# Side-chain replacements in a minibinder against an aryl carrier domain

The starting design was a 90-residue helical minibinder aimed at an aryl carrier domain-containing protein from Mycobacteriales.

Target sequence: MTASQPDSLTVERIRADIAAALDCSVGDLTRQVVLLDCGLDSMRLVMLVEDWRAAGFDVDFFRLSELSTLGEWEDELASLQG

Starting binder sequence: SKKSLKELYKFLKEKYKEIKKLKKSEKLEKFEELIKEFEKSKKEEYKDEIEFLLERINKYINEFKDSENDEDILKDILMYLVVIILILKQ

Modelled complex:
Amino acid sequence: MTASQPDSLTVERIRADIAAALDCSVGDLTRQVVLLDCGLDSMRLVMLVEDWRAAGFDVDFFRLSELSTLGEWEDELASLQG
Amino acid sequence: SKKSLKELYKFLKEKYKEIKKLKKSEKLEKFEELIKEFEKSKKEEYKDEIEFLLERINKYINEFKDSENDEDILKDILMYLVVIILILKQ
């Protein structure tokens, strides 16, 4: 498959991207983690969403704004993978 | 360092309610006013972050001008504007 396996926004990728944004280990992340308690701020959120949109996922900031846990984010982002 | 995501989302929703009601031309006037205020900022500590955000805002404003009052683009513009506002309020 050379041309167009679409980028996939898997749980593994979401957690890797969030861990990089938080400068922490992927192993520190579980579904129950409250992202606001982990140092995720406004600028880091902007960067995550921009990266995911560059990969082709139509991420909605306002939808994410109503969520608190990593599990909630993962469920919302999974709905974009069609 | 700074503003929690909870504060960001609260302020974003409040600003969205205020600006959504405006005509497209009035929305654009508000954006230009805020950008001028941000460019007068002397906060060297966050200069690179603000420049990055302003560059993205200008891109989305140009897309907004070409659209028919697109709410999704409006939300993106507001998100970046509110982030700068919160940075500057520190």

All structures and binding effects here were computed, and would need experiments to confirm them.

Three binder helices met the target. Helix 1 laid L5, L8, Y9, L12 and Y16 along a patch including target L36, L40, S42, L45, F62 and S65. Helix 3 gathered around target M43 and M47, while helix 4 covered target V46, F61 and F62. Binder R56 and D76 formed salt bridges with target E50 and R53, respectively. Each round replaced binder residues in the working design, the best one up to that point.

## The N-terminal loop and the contact helices

Round 1 combined K3R and E49D. Loop residue K3 had only grazed target D41 and S42, while E49 in helix 3 lay against target M43. Association was predicted to be favored over the starting design, and both replacements were kept. R3 formed a salt bridge with target D41 and, like binder S4, hydrogen-bonded through its backbone to target S42. D49 still touched target M43. Better anchoring of the loop was a plausible cause, though neither replacement was tested alone.

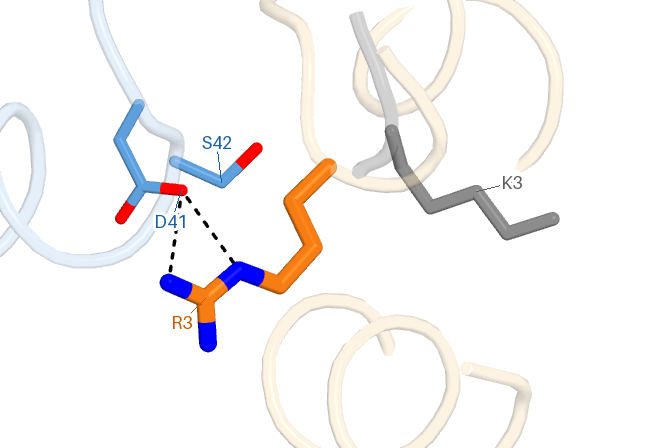
K3R beside target D41 and S42, with the old side chain gray, the new one orange and target residues blue. Throughout, dashed lines are the polar contacts of just the one model drawn; only those that persist from model to model count as bonds in the text.

Round 2 made Y9V in helix 1, where the tyrosine rested on target S65. The variant likely ranked far above the working design as a binder, and took its place. Valine reached target L36 as well as S65. Binder S4 gained target G39, and binder L5 gained target L35 and F61. The compact side chain may have let the start of the helix settle closer to this largely nonpolar patch.

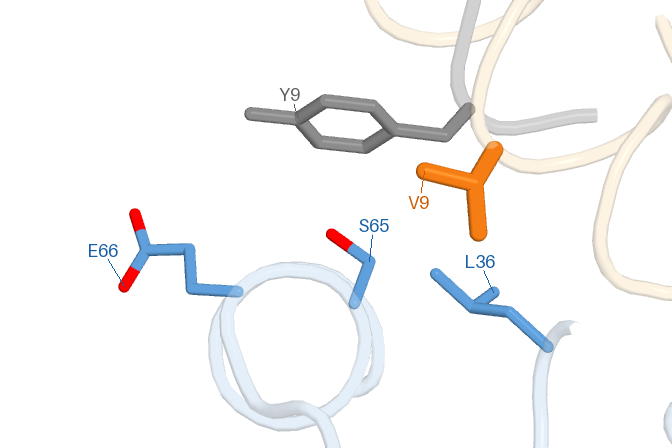
Y9V with target L36, S65 and E66.

Round 3 paired L53Y in helix 3 with D76P in helix 4. L53 had touched target M43, and D76 had paired with target R53. The variant was thought to be far less able to bind and was dropped. It could not be placed reliably on the target. Tyrosine may have crowded the interface, and proline both removes the charge and tends to disrupt helices; either could have been responsible.

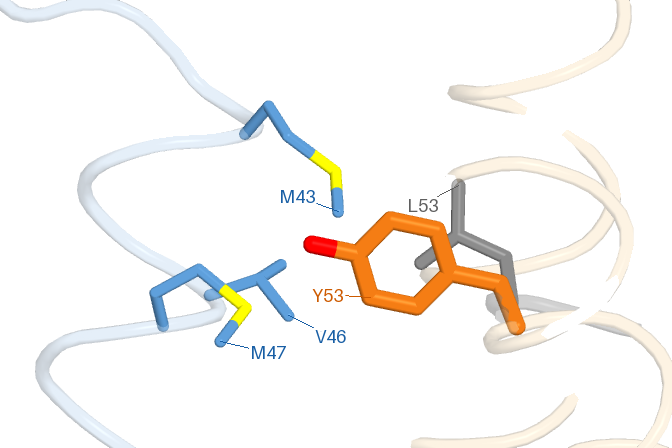
L53Y laid onto the earlier design's pose, with target M43, V46 and M47.

Round 4 tried R3L and R56K, replacing the arginines paired with target D41 and E50. The model expected binding to fall sharply, so both arginines stayed. K56 preserved the bridge to target E50 but fitted against it less closely. L3 kept the backbone bonds to target S42 but lost target D41. That missing charge pair was a likely contributor, though the lysine may have cost something too.

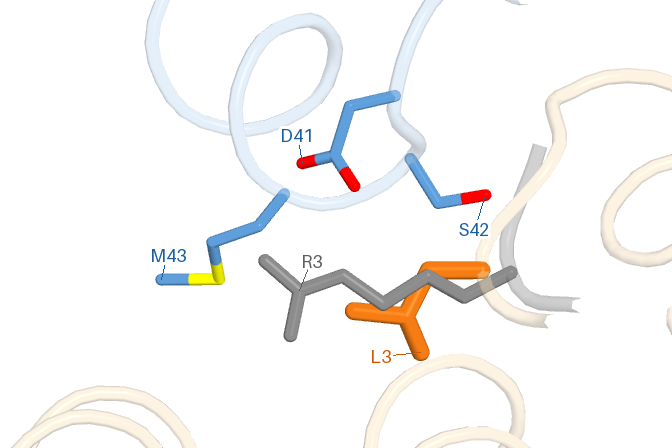
R3L with target D41, S42 and M43.

Round 5 made L12H in helix 1, where leucine lay against target F61 and F62. This probably left the binder holding the target much less tightly, by prediction, and it was rejected. Histidine retained only target F62, while binder Y16 lost that ring and binder L5 lost target L35. A short, rigid, polar ring seemed a poor fit here, and a new hydrogen bond from binder Y60 to target E50 evidently did not compensate.

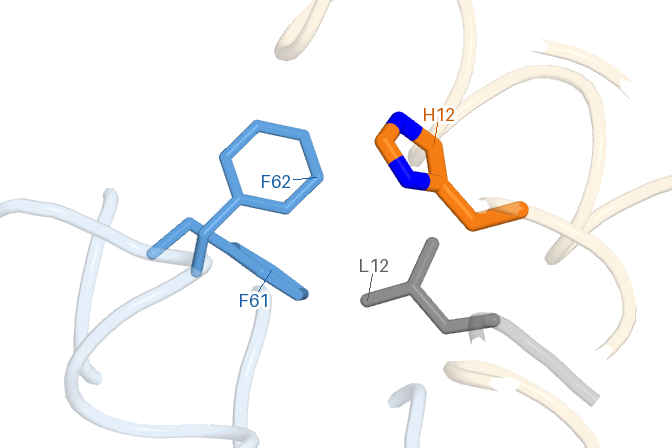
L12H with target F61 and F62.

Round 6 combined R3F and L12K, replacing the partner of target D41 and the leucine against target F61 and F62. The predicted effect was unfavorable for binding, and the pair was set aside. F3 touched target D41 and M43 but could form no salt bridge, and neighboring binder S4 lost its contacts. K12 lay along target F62, hydrogen-bonded to target S65 and paired with target E66. Losses in the loop may have outweighed these gains.

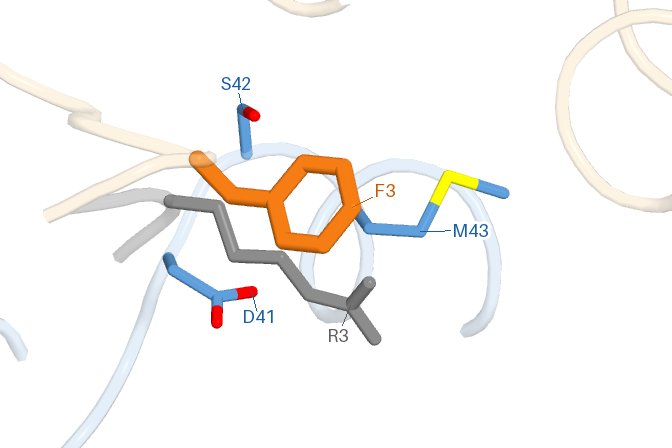
R3F with target D41, S42 and M43.

Round 7 tried V9L and K59S. V9 had touched target L36 and S65, whereas K59 in helix 3 had no lasting target contact. Association was predicted to be strongly disfavored, and the working design stood. S59 also stayed clear of the target. L9 lost target L36, and binder R3 and S4 each lost a hydrogen bond to target S42. As with tyrosine, extra bulk at position 9 may have held this end of the binder away.

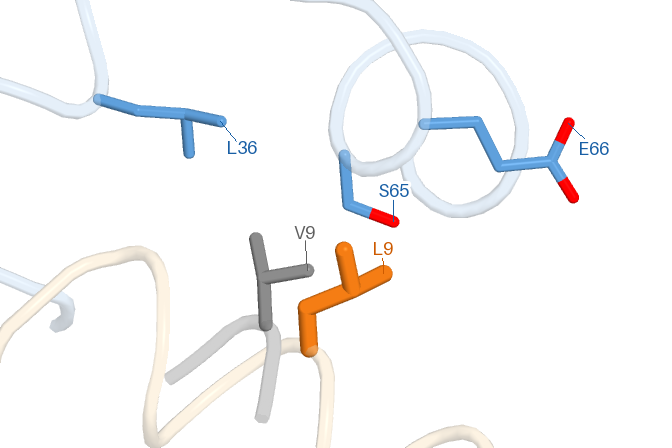
V9L with target L36, S65 and E66.

Round 8 paired K13E in helix 1 with V83Y in helix 4. K13 had brushed target S65, and V83 sat against target S42. The variant likely ranked far below the working design as a binder and was discarded. No dependable binding arrangement emerged. Tyrosine may have been too large for the valine's space, or glutamate may have been repelled by nearby target E66.

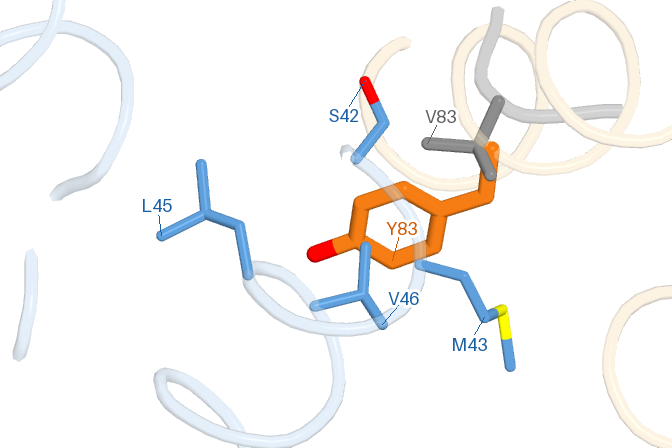
V83Y laid onto the earlier design's pose, with target S42, M43, L45 and V46.

Round 9 combined L12K with F31L. L12 still lay against target F61 and F62, while F31 in helix 2 was outside the interface. The variant was thought to be better able to bind, and became the working design. K12 again engaged target F62, S65 and E66, and binder Y60 gained a hydrogen bond to target R53. L31 made no lasting target contact. Lysine probably suited the site because its hydrocarbon stem could cover the ring while its charged tip reached polar partners. This also pointed to R3F as the liability in round 6, although a contribution from F31L remained possible.

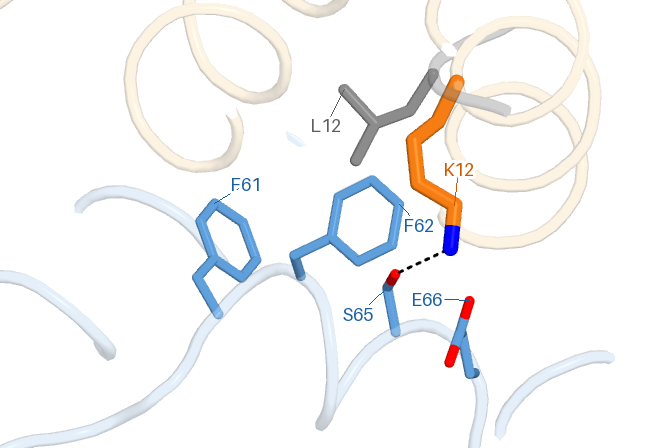
L12K with target F61, F62, S65 and E66.

## The rim and the positions behind the interface

Round 10 made L78I and L88I in helix 4. L78 had skimmed target F62, and L88 had no regular target partner. The model expected binding to fall, so both leucines stayed. Neither isoleucine engaged the target, and binder R3, S4 and L5 each lost a contact. Isoleucine branches closer to the backbone, which may have shifted the binder's own helices.

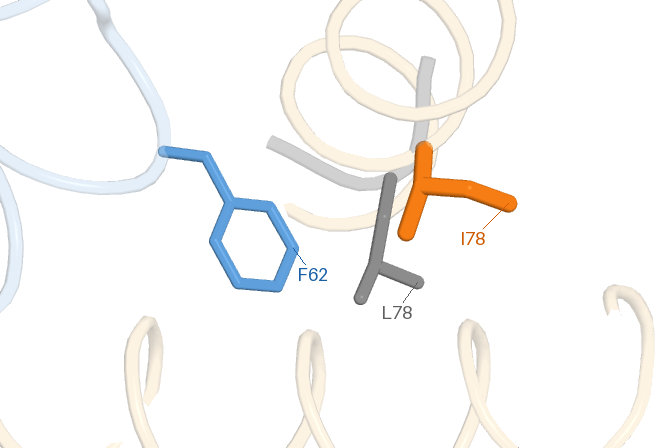
L78I with target F62.

Round 11 made K59E, reversing a helix 3 charge that had no persistent target partner. The predicted grip was probably just as tight, and the working design was unchanged. Glutamate found no partner either, suggesting that charge mattered little here and making V9L the likelier cause in round 7.

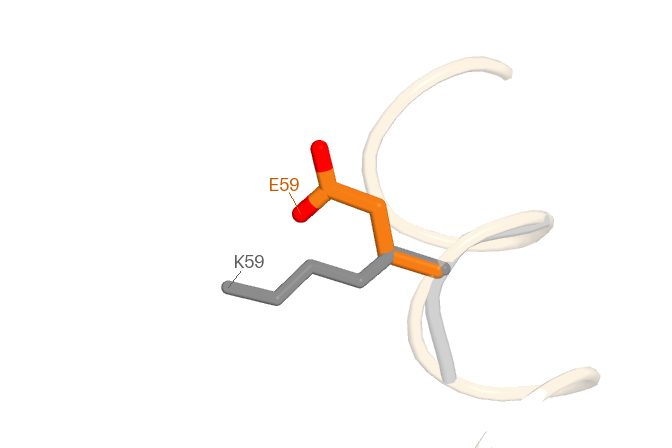
K59E, with no target residue close enough to draw.

Round 12 made E14K at a helix 1 position clear of the target. The computed effect was neutral for binding, and it was not adopted. Lysine also stayed clear, presumably facing solvent.

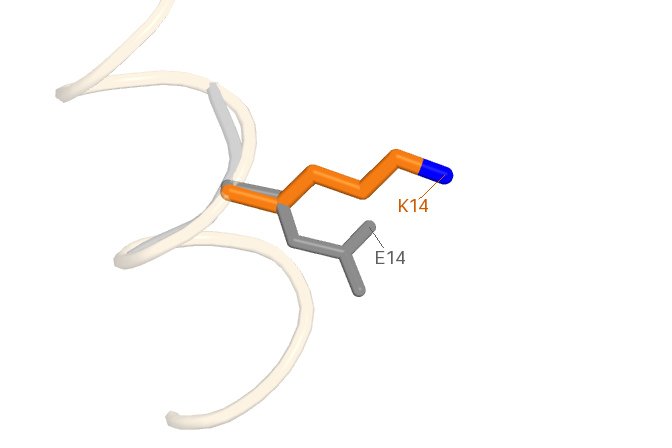
E14K, with no target residue close enough to draw.

Round 13 made N69D in a binder loop that did not engage the target there. Association was predicted to be disfavored, so asparagine stayed. Aspartate made no lasting contact either, and the contacts did not explain the result.

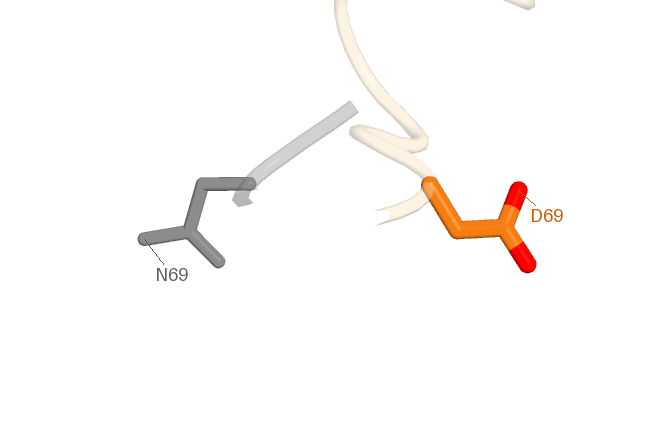
N69D, with the old binder laid onto the new pose and no target residue close enough to draw.

Round 14 combined L78I with V82A in helix 4. L78 lay at the fringe of target F62, and V82 had no stable target contact. The variant likely ranked far below the working design as a binder and was dropped. Neither new residue engaged the target, yet binder R3 lost its salt bridge to target D41 and a hydrogen bond to target S42. Altered packing within the binder may have displaced the loop.

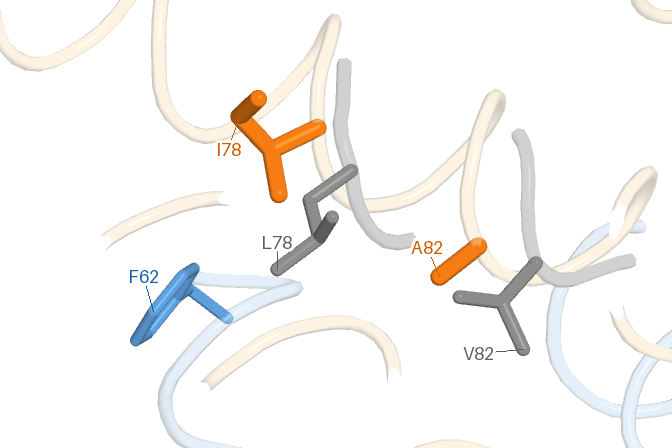
L78I and V82A with target F62.

Round 15 made F11V in helix 1, where phenylalanine had no sustained target contact. The variant was thought to be just as able to bind, and was not carried forward. Valine remained outside the interface, and a new hydrogen bond from binder Y80 to target R53 brought no evident benefit.

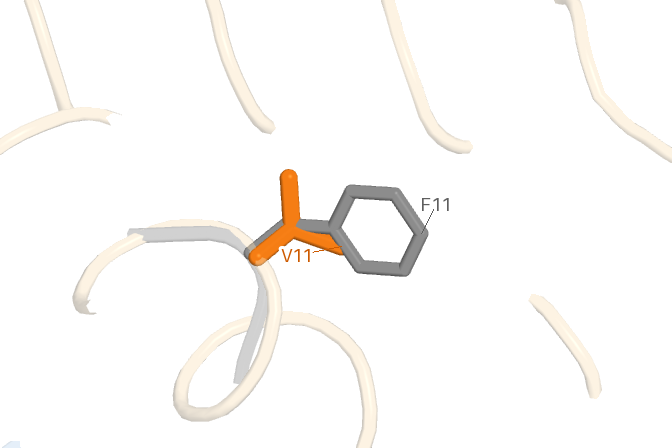
F11V, with no target residue close enough to draw.

Round 16 paired I19F in helix 1 with L88I in helix 4, both off the contact surface. The model expected binding to fall steeply, and the pair was rejected. Neither new residue met the target, but binder R3, S4 and L5 lost contacts with target D41, G39 and W73, respectively. Reshaping the helical bundle was a possible indirect cause.

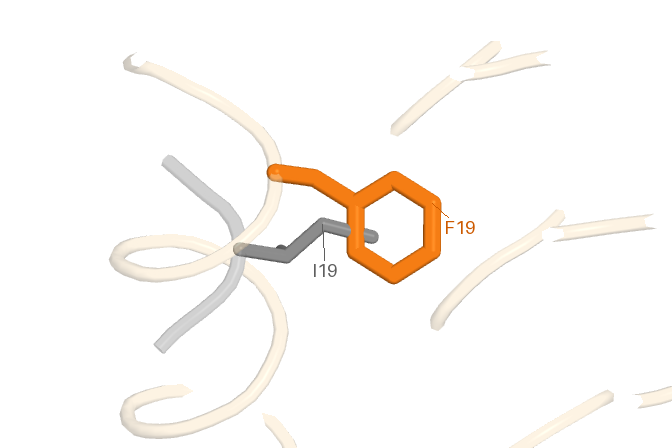
I19F, with no target residue close enough to draw.

## The contact faces of helices 1 and 4

Round 17 tried L5K and K12N. L5 had nestled among target L35, L36, L40 and W73, with a backbone hydrogen bond to target L40. K12 had engaged target F62, S65 and E66. The modelled hold was probably much weaker, and neither replacement was kept. K5 only brushed target S65 and L67, and N12 only brushed target F62. Binder K13 took over the bridge to target E66, but binder R3 lost target D41. Lysine seemed ill suited to the nonpolar pocket, and asparagine too short for the span of K12.

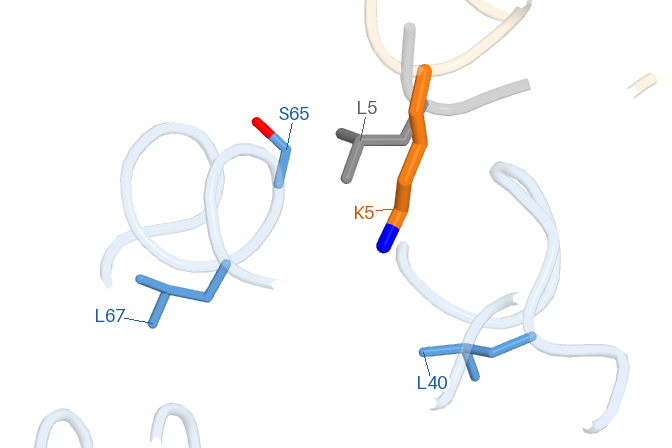
L5K, with the old binder laid onto the new pose, beside target L40, S65 and L67.

Round 18 combined D76K and V83A in helix 4. D76 had paired with target R53, and V83 had touched target S42, M43 and V46. The predicted effect was strongly unfavorable for binding, and the variant was discarded. Its position on the target was uncertain. Lysine would have faced a like charge, and alanine would have left space unfilled, but their effects could not be separated.

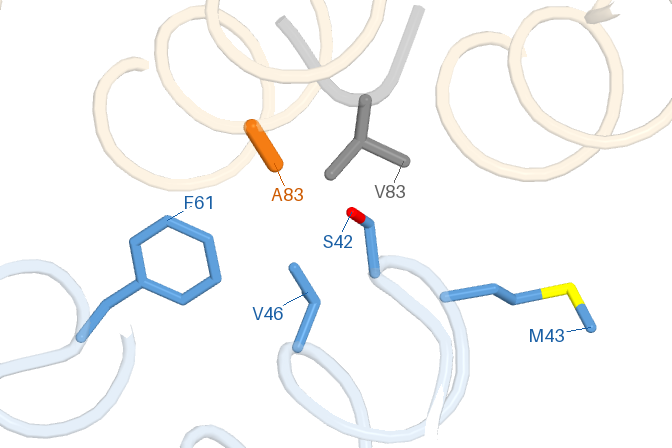
V83A with target S42, M43, V46 and F61.

## The resulting interface

The best design came from round 9 and carried K3R, Y9V, L12K, F31L and E49D. It was predicted to bind far better than the starting design, with a confidently modelled interface.

Final binder sequence: SKRSLKELVKFKKEKYKEIKKLKKSEKLEKLEELIKEFEKSKKEEYKDDIEFLLERINKYINEFKDSENDEDILKDILMYLVVIILILKQ

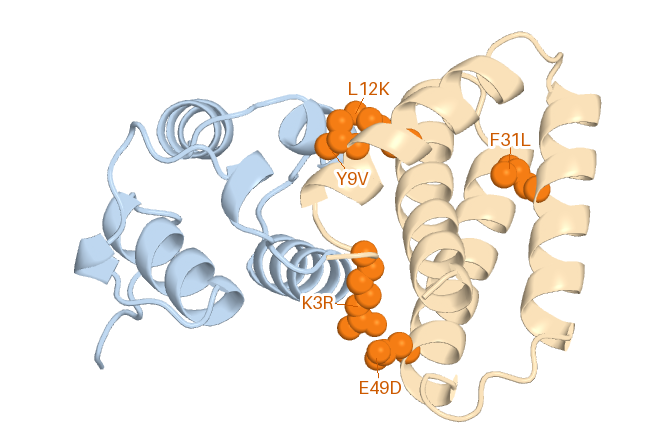
The final complex, with the target pale blue, the binder pale orange and side chains that differ from the start as orange spheres.

The predictions favored a nonpolar center with matched charges around it. At the binder's N-terminal end, that meant arginine at position 3 for target D41, leucine at 5 for the pocket of target L35, L36, L40 and W73, and compact valine at 9 beside target L36. Valine had the clearest support, since it was tested alone. Position 12 favored a long, flexible, positive side chain spanning target F62, S65 and E66.

On helices 3 and 4, the favored design kept F52, L53, M79, Y80 and V83 over target M43, V46, M47, F61 and F62. It also kept R56 opposite target E50 and D76 opposite target R53.

The predictions argued against nonpolar residues at binder position 3, bulk at 9, charge at 5, and short polar side chains at 12. Variants that resized V83 or removed the acid at 76 also fared poorly, though apart from L12H all this evidence on positions 3, 5, 12, 76 and 83 came from paired replacements. Away from the interface, positions 11, 14 and 59 tolerated change, whereas N69D and pairs involving 19, 78, 82 or 88 were disfavored.